User: The target is a predicted transcriptional regulator from Brevibacterium.

Target sequence: MTHDDDRGRASAPIRLGALEKQVMGLLWDHEPLTVRQIIELSQTEPAYTTIATVLTNLERKGLVSRERRGRSVLHAPLVSREQHTARTMQAALIDGGDRAASILHFVEGIDAADVRLLRNYLDSKDAAE

Starting binder sequence: SNKKTIRRTFFGKIVELTMEEFEEFAEAVMQEIHNNGDKLSKEEIAYMKKFLNEAFEELRALQ

Folding the sequences together gives this model.
Amino acid sequence: MTHDDDRGRASAPIRLGALEKQVMGLLWDHEPLTVRQIIELSQTEPAYTTIATVLTNLERKGLVSRERRGRSVLHAPLVSREQHTARTMQAALIDGGDRAASILHFVEGIDAADVRLLRNYLDSKDAAE
Amino acid sequence: SNKKTIRRTFFGKIVELTMEEFEEFAEAVMQEIHNNGDKLSKEEIAYMKKFLNEAFEELRALQ
Repeated sequence: MTHDDDRGRASAPIRLGALEKQVMGLLWDHEPLTVRQIIELSQTEPAYTTIATVLTNLERKGLVSRERRGRSVLHAPLVSREQHTARTMQAALIDGGDRAASILHFVEGIDAADVRLLRNYLDSKDAAE
Repeated sequence: SNKKTIRRTFFGKIVELTMEEFEEFAEAVMQEIHNNGDKLSKEEIAYMKKFLNEAFEELRALQ
């Protein structure tokens, strides 16, 4: 079997639309959540199947897991906020072409709290090798 | 009973659901769309999604 869809999936950049970013933020702050709970926490009250579809897409992207607990299906992040921020920064640097310009633009665009989270993750990963 | 339910027809069958039963049902329907959507017409998928969205809104209004 020479067809390795995992390799193709692993080589594709992880891109999140606005609603996917919002849902990941809710999960990082409140995990674990059902679809209903995500809707209740959302300021825009999106349609049920819109959130269900977003969660399926995030699961396919390897960012979210689901687990049945009784009648409920709970969703939780598979990667920390710090890990995701680091992946996004690394992808922006690779795709930006000019690394110096991309770094300056990315740093200017991210929140100070996200910078601290990224630094803490990178420091801990270097220590763990 | 004391629990609030909705009653709706889904593909010719009556389903009666509390919010918790709806959530379980919706997960099954969305999983069917995801896993076997290539065997469903666009119209069937749209029907399934419309059903879920309307049922959720009705149940939410009862809470």

Advisor: All structures and binding outcomes here are computed predictions, not experimental measurements.

User: Consider Phe56→Leu with Arg60→Gln, in the binder's second helix. Does this raise, lower or preserve binding?

Advisor: It lowers predicted binding sharply. In the starting design, binder Phe56 rests against target Arg36, Ile39 and Tyr48, while binder Arg60 forms a salt bridge with target Glu45. The variant has no reliable placement on the target. Losing the aromatic ring, the charge or both could be responsible. The starting design remains the parent, the best so far, on which the next round builds.

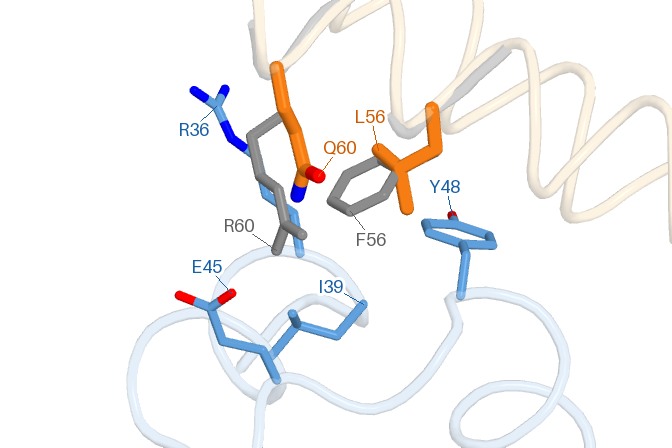
Phe56→Leu and Arg60→Gln are overlaid on the parent's pose, with old side chains gray, new ones orange, and target Arg36, Ile39, Glu45 and Tyr48 blue. In every panel, a dashed line is a polar contact in that particular model; the text goes by what most predictions agree on, which may be fewer bonds.

User: Tell me if Met30→Val, in the binder's first helix, compromises binding.

Advisor: Yes, predicted binding is severely compromised. Binder Met30 lies against target Thr49 and Ala52, and with valine no convincing complex emerges. Valine is shorter, branched near the backbone and less suited to helices, so it probably cannot reproduce methionine's flexible fit.

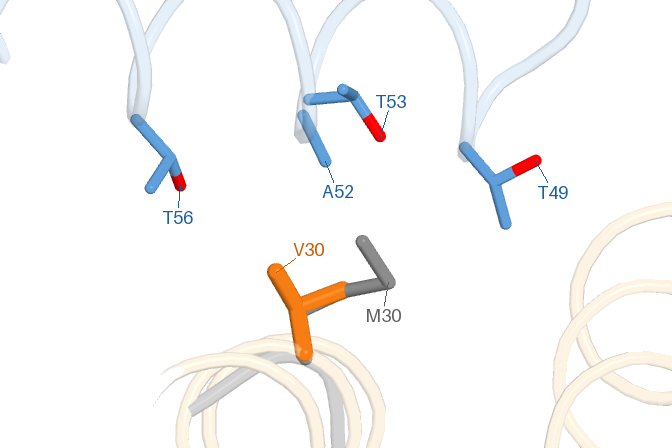
Met30→Val is overlaid on the parent's pose beside target Thr49, Ala52, Thr53 and Thr56.

User: Is Met19→Trp with Glu27→Asp, both in the first helix, a favourable change?

Advisor: Yes, it is predicted to be favourable, and this variant becomes the parent. Binder Trp19 touches target Arg36, as methionine does. Binder Asp27 keeps glutamate's salt bridge to target Arg66 and its contact with Val73, and adds a bridge to Arg68. The shorter acid may sit better between the arginines, although this round alone cannot divide the credit.

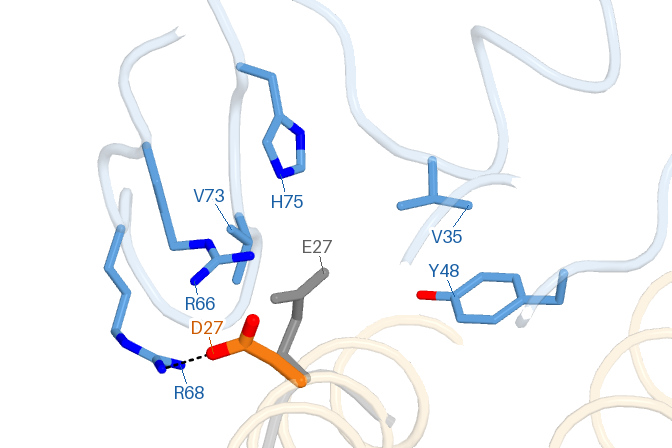
Glu27→Asp is shown with nearby target residues, including Arg66, Arg68 and Val73.

User: Do Gln31→Ala in the first helix and Asn53→Ile in the second tighten or loosen the modelled complex?

Advisor: They loosen the modelled complex greatly, leaving its arrangement uncertain. In the parent, binder Gln31 only grazes target Thr56 and Arg66, whereas binder Asn53 hydrogen-bonds to the backbone of target Tyr48 and Thr49 and to the Thr49 side chain. Isoleucine's side chain cannot make those bonds, so it is the likelier cause, though alanine may contribute.

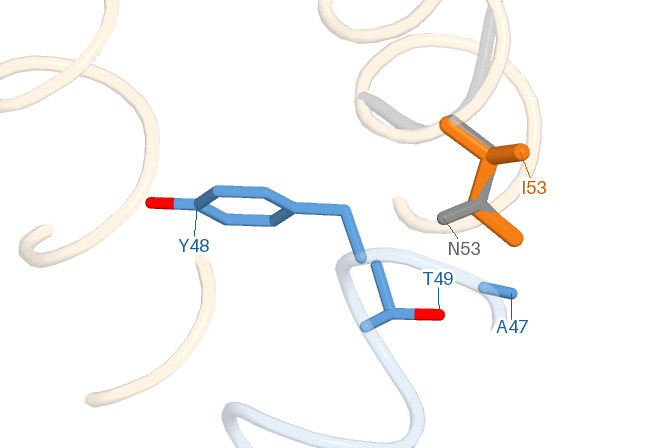
Asn53→Ile is overlaid on the parent's pose beside target Ala47, Tyr48 and Thr49.

User: Predict the effect of Glu24→Lys with Phe56→Leu on complex formation.

Advisor: Complex formation is predicted to be strongly disfavoured. Glu24, in the binder's first helix, pairs with target Arg71, which lysine would be expected to repel. Leucine again removes the ring lying against target Arg36, Ile39 and Tyr48. The variant finds no dependable binding position, and either substitution could explain that.

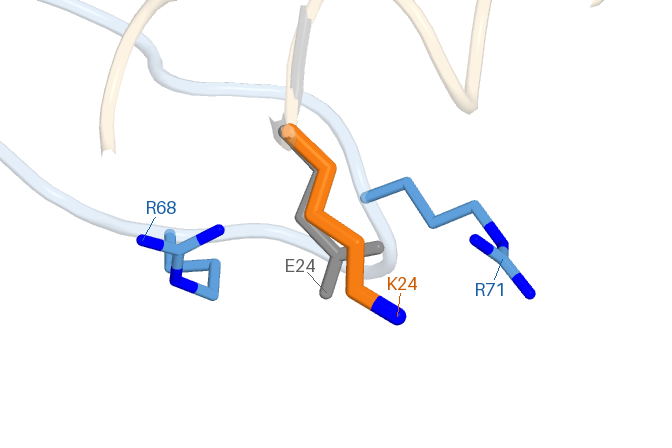
Glu24→Lys is overlaid on the parent's pose beside target Arg68 and Arg71.

User: Explain what Glu23→Thr, in the first helix, does to binding.

Advisor: It greatly impairs predicted binding. Binder Glu23 hydrogen-bonds to target Ser72, whereas threonine merely brushes target Arg71, Ser72 and Val73. The short, neutral side chain probably lacks both the reach for that bond and the charge to complement this arginine-rich surface.

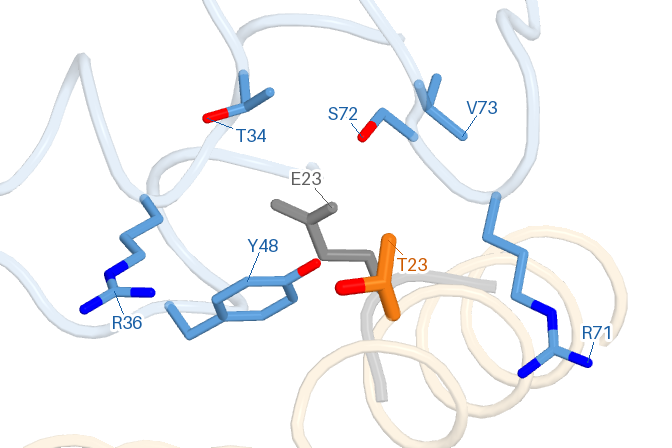
Glu23→Thr is shown with target residues including Arg36, Arg71, Ser72 and Val73.

User: Consider Asp27→Phe. Does it raise, lower or preserve binding?

Advisor: It lowers predicted binding substantially. Phenylalanine still contacts target Arg66 and Val73, but aspartate's salt bridges to Arg66 and Arg68 disappear. A bridge gained elsewhere, between binder Arg60 and target Glu45, does not compensate. Against these target strands, negative charge appears more useful than hydrophobic bulk.

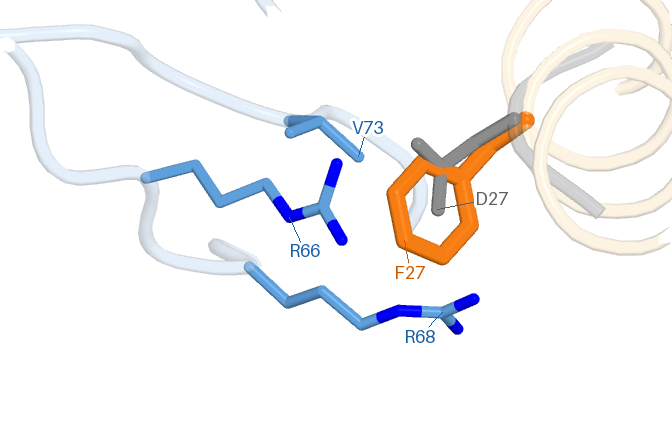
Asp27→Phe is shown with target Arg66, Arg68 and Val73.

User: Tell me if Asn53→Glu compromises binding.

Advisor: Yes, modelled binding is heavily compromised, and the contacts do not explain why. Like asparagine, glutamate hydrogen-bonds to the backbone of target Tyr48 and Thr49 and to the Thr49 side chain, and it adds packing against Ala47 and Tyr48. One possibility is that partly burying a charge here costs more than those contacts repay.

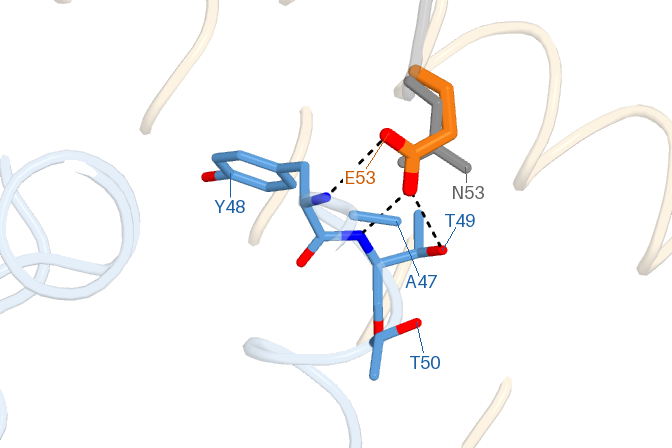
Asn53→Glu is shown with target Ala47, Tyr48, Thr49 and Thr50.

User: Is Glu23→Lys with Glu24→Asp a favourable change?

Advisor: No, it is predicted to be very unfavourable, with no trustworthy bound structure. In the parent, binder Glu23 bonds to target Ser72 and binder Glu24 pairs with target Arg71. Lysine brings positive charge toward a positive surface, while aspartate keeps the charge but shortens the reach. Their separate effects are unknown.

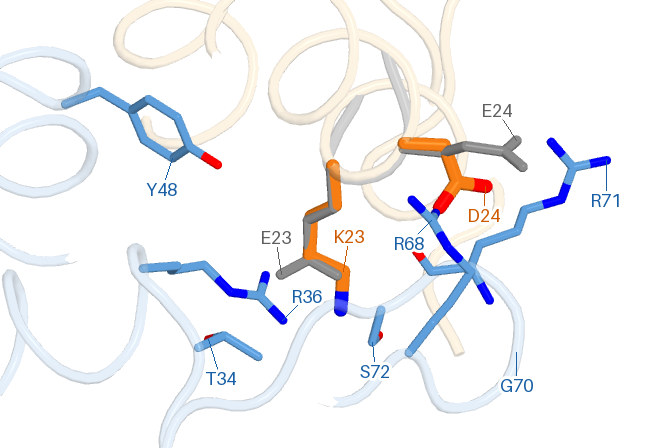
Glu23→Lys and Glu24→Asp are overlaid on the parent's pose near target residues including Arg36, Arg68, Arg71 and Ser72.

User: Does Phe22→Val, in the first helix, tighten or loosen the modelled complex?

Advisor: It loosens the modelled complex drastically. Binder Phe22 sits against target Tyr48, and the valine variant cannot be placed with confidence. A small, branched side chain probably covers too little of the tyrosine ring.

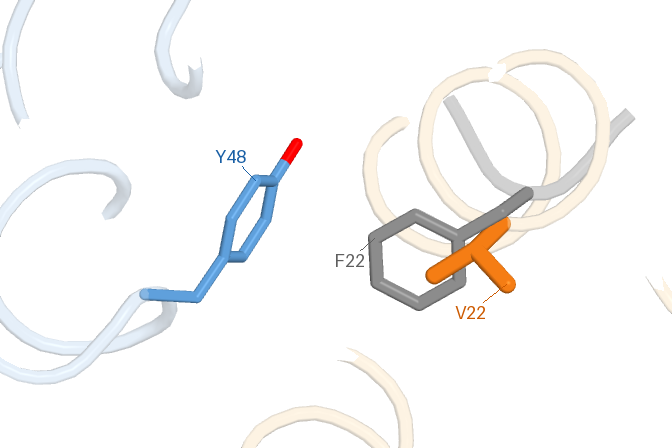
Phe22→Val is shown with target Tyr48.

User: Predict the effect of His34→Phe, in the first helix, on complex formation.

Advisor: Complex formation is predicted to be favoured, so the substitution joins the parent. Histidine contacts target Thr56 and Arg60, and phenylalanine keeps both while also reaching target Thr53. Its larger, nonpolar ring may better cover the threonine methyl groups and the arginine's hydrocarbon stem. Binder Glu24 also gains a salt bridge to target Arg68.

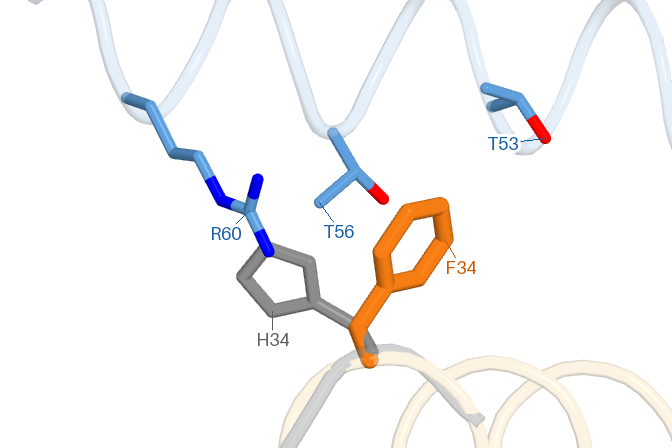
His34→Phe is shown with target Thr53, Thr56 and Arg60.

User: Explain what Gln31→Lys does to binding.

Advisor: It impairs predicted binding, though less severely than the earlier setbacks. In the current parent, binder Gln31 touches and hydrogen-bonds to target Arg66. Lysine loses that bond and puts a positive charge near target Arg66 and Arg68, which probably repel it.

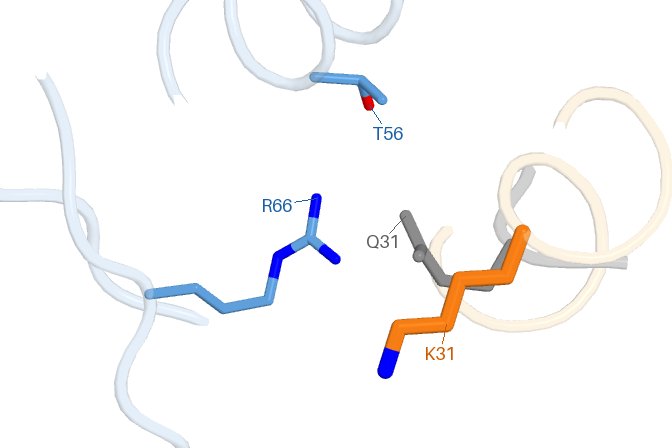
Gln31→Lys is shown with target Thr56 and Arg66.

User: Consider the reversal Trp19→Met. Does it raise, lower or preserve binding?

Advisor: It roughly preserves predicted binding, and the parent keeps tryptophan. Either side chain rests on target Arg36, so the large ring seems to add little. This suggests that Glu27→Asp supplies the gain in the third round.

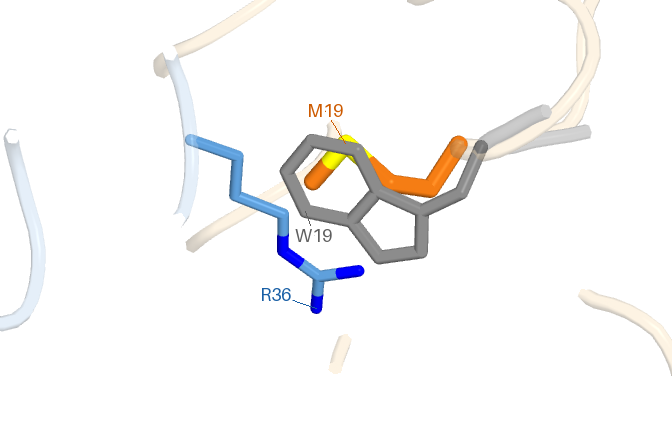
Trp19→Met is shown with target Arg36.

User: Tell me if Glu20→Gln, in the first helix, compromises binding.

Advisor: No, predicted binding is about the same, and the parent stays as it is. Binder Glu20 lies against target Arg71 without forming a salt bridge, and the similarly shaped glutamine does likewise. This particular charge appears dispensable, even beside an arginine.

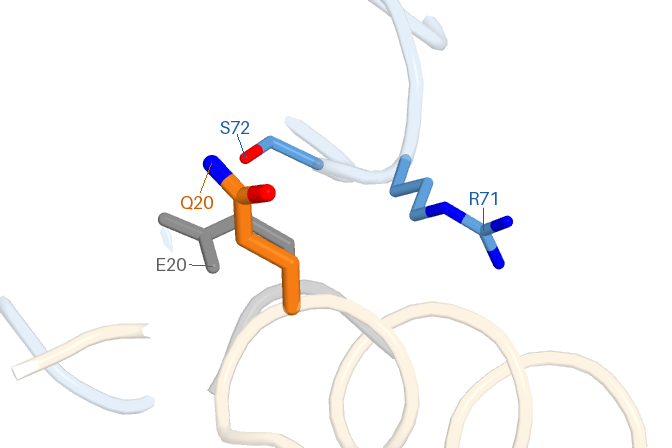
Glu20→Gln is shown with target Arg71 and Ser72.

User: Is Ala26→Leu with Met30→Phe, both in the first helix, a favourable change?

Advisor: No, the prediction is strongly unfavourable, and no well-defined complex forms. In the parent, binder Ala26 fits against target Tyr48, and binder Met30 against target Thr49 and Ala52. Enlarging both may crowd a close approach between helices, though neither substitution can be blamed individually.

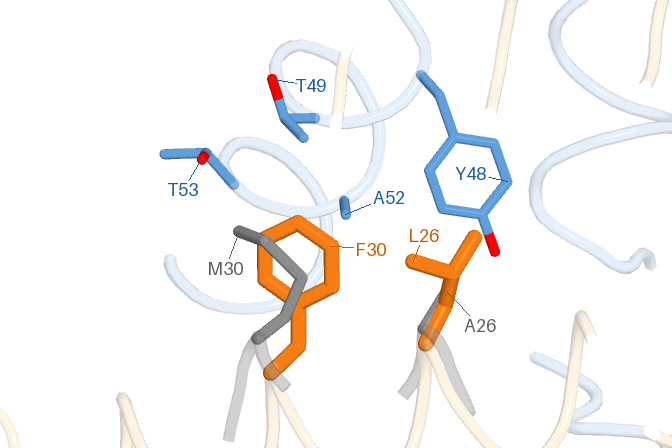
Ala26→Leu and Met30→Phe are overlaid on the parent's pose beside target Tyr48, Thr49, Ala52 and Thr53.

User: Does Phe22→Pro tighten or loosen the modelled complex?

Advisor: It loosens the modelled complex severely, leaving the binder's position unresolved. Like valine, proline removes the aromatic ring that meets target Tyr48, which may explain both results. It also lacks the backbone hydrogen needed for helical bonding and could distort the first helix.

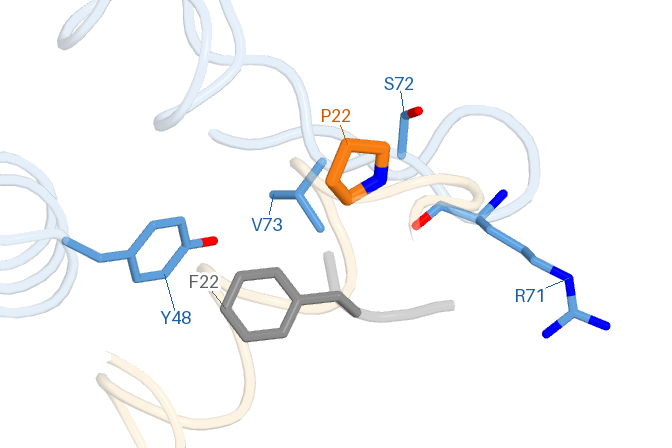
Phe22→Pro is overlaid on the parent's pose beside target Tyr48, Arg71, Ser72 and Val73.

User: Predict the effect of Trp19→Met in the first helix with Lys49→Met in the second.

Advisor: Complex formation is predicted to be favoured, and both substitutions are carried forward. Binder position 19 still contacts target Arg36, and binder position 49 still contacts target Thr49, while binder Glu23 loses its hydrogen bond to target Ser72. Since Trp19→Met alone is about neutral in this parent, Lys49→Met probably supplies the gain. The contacts do not show why, but methionine may suit the threonine's methyl group while removing a positive charge that faces a basic target.

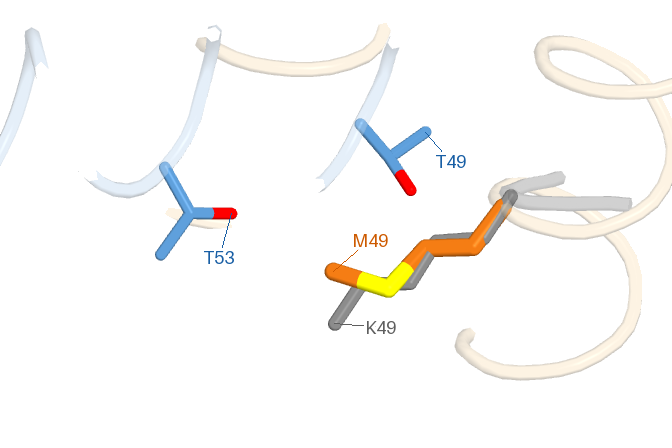
Lys49→Met is shown with target Thr49 and Thr53.

User: Which design is best overall?

Advisor: The design from that last round is best: SNKKTIRRTFFGKIVELTMEEFEEFADAVMQEIFNNGDKLSKEEIAYMMKFLNEAFEELRALQ

It differs from the start by Glu27→Asp, His34→Phe and Lys49→Met. Its predicted binding is far better, and its interface is modelled with confidence.

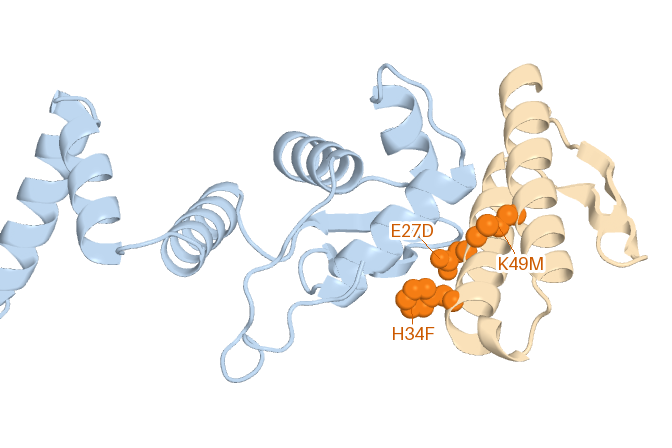
The whole final complex is shown with the target pale blue, the binder pale orange, and the side chains that differ from the start as orange spheres.

User: What does this target want from a binder?

Advisor: The predictions favour close packing on the target's helices. Binder Phe22, Ala26 and Phe56 surround target Tyr48, while binder Met30, Met49 and Leu52 gather around target Thr49. The clearest preferences are for phenylalanine at binder positions 22 and 34, flexible methionine at 30 and probably 49, and neutral, hydrogen-bonding asparagine at 53. A small residue at 26 and an aromatic one at 56 also look preferable, though that evidence comes from paired substitutions.

They also favour acids facing the target's arginines. In the final model, binder Asp27 pairs with target Arg66 and Arg68, binder Glu23 with target Arg36, and binder Glu24 with target Arg71. Glu23's charge may therefore matter more than its earlier bond to target Ser72. Binder Arg60 makes the reverse pairing with target Glu45, while binder positions 19 and 20 tolerate the alternatives tried.

The predictions argue against lysine near the target's arginines, shrinking binder Phe22 or Met30, removing the acids at binder positions 23 and 27, and replacing binder Asn53 with an acidic or, less certainly, a hydrophobic side chain.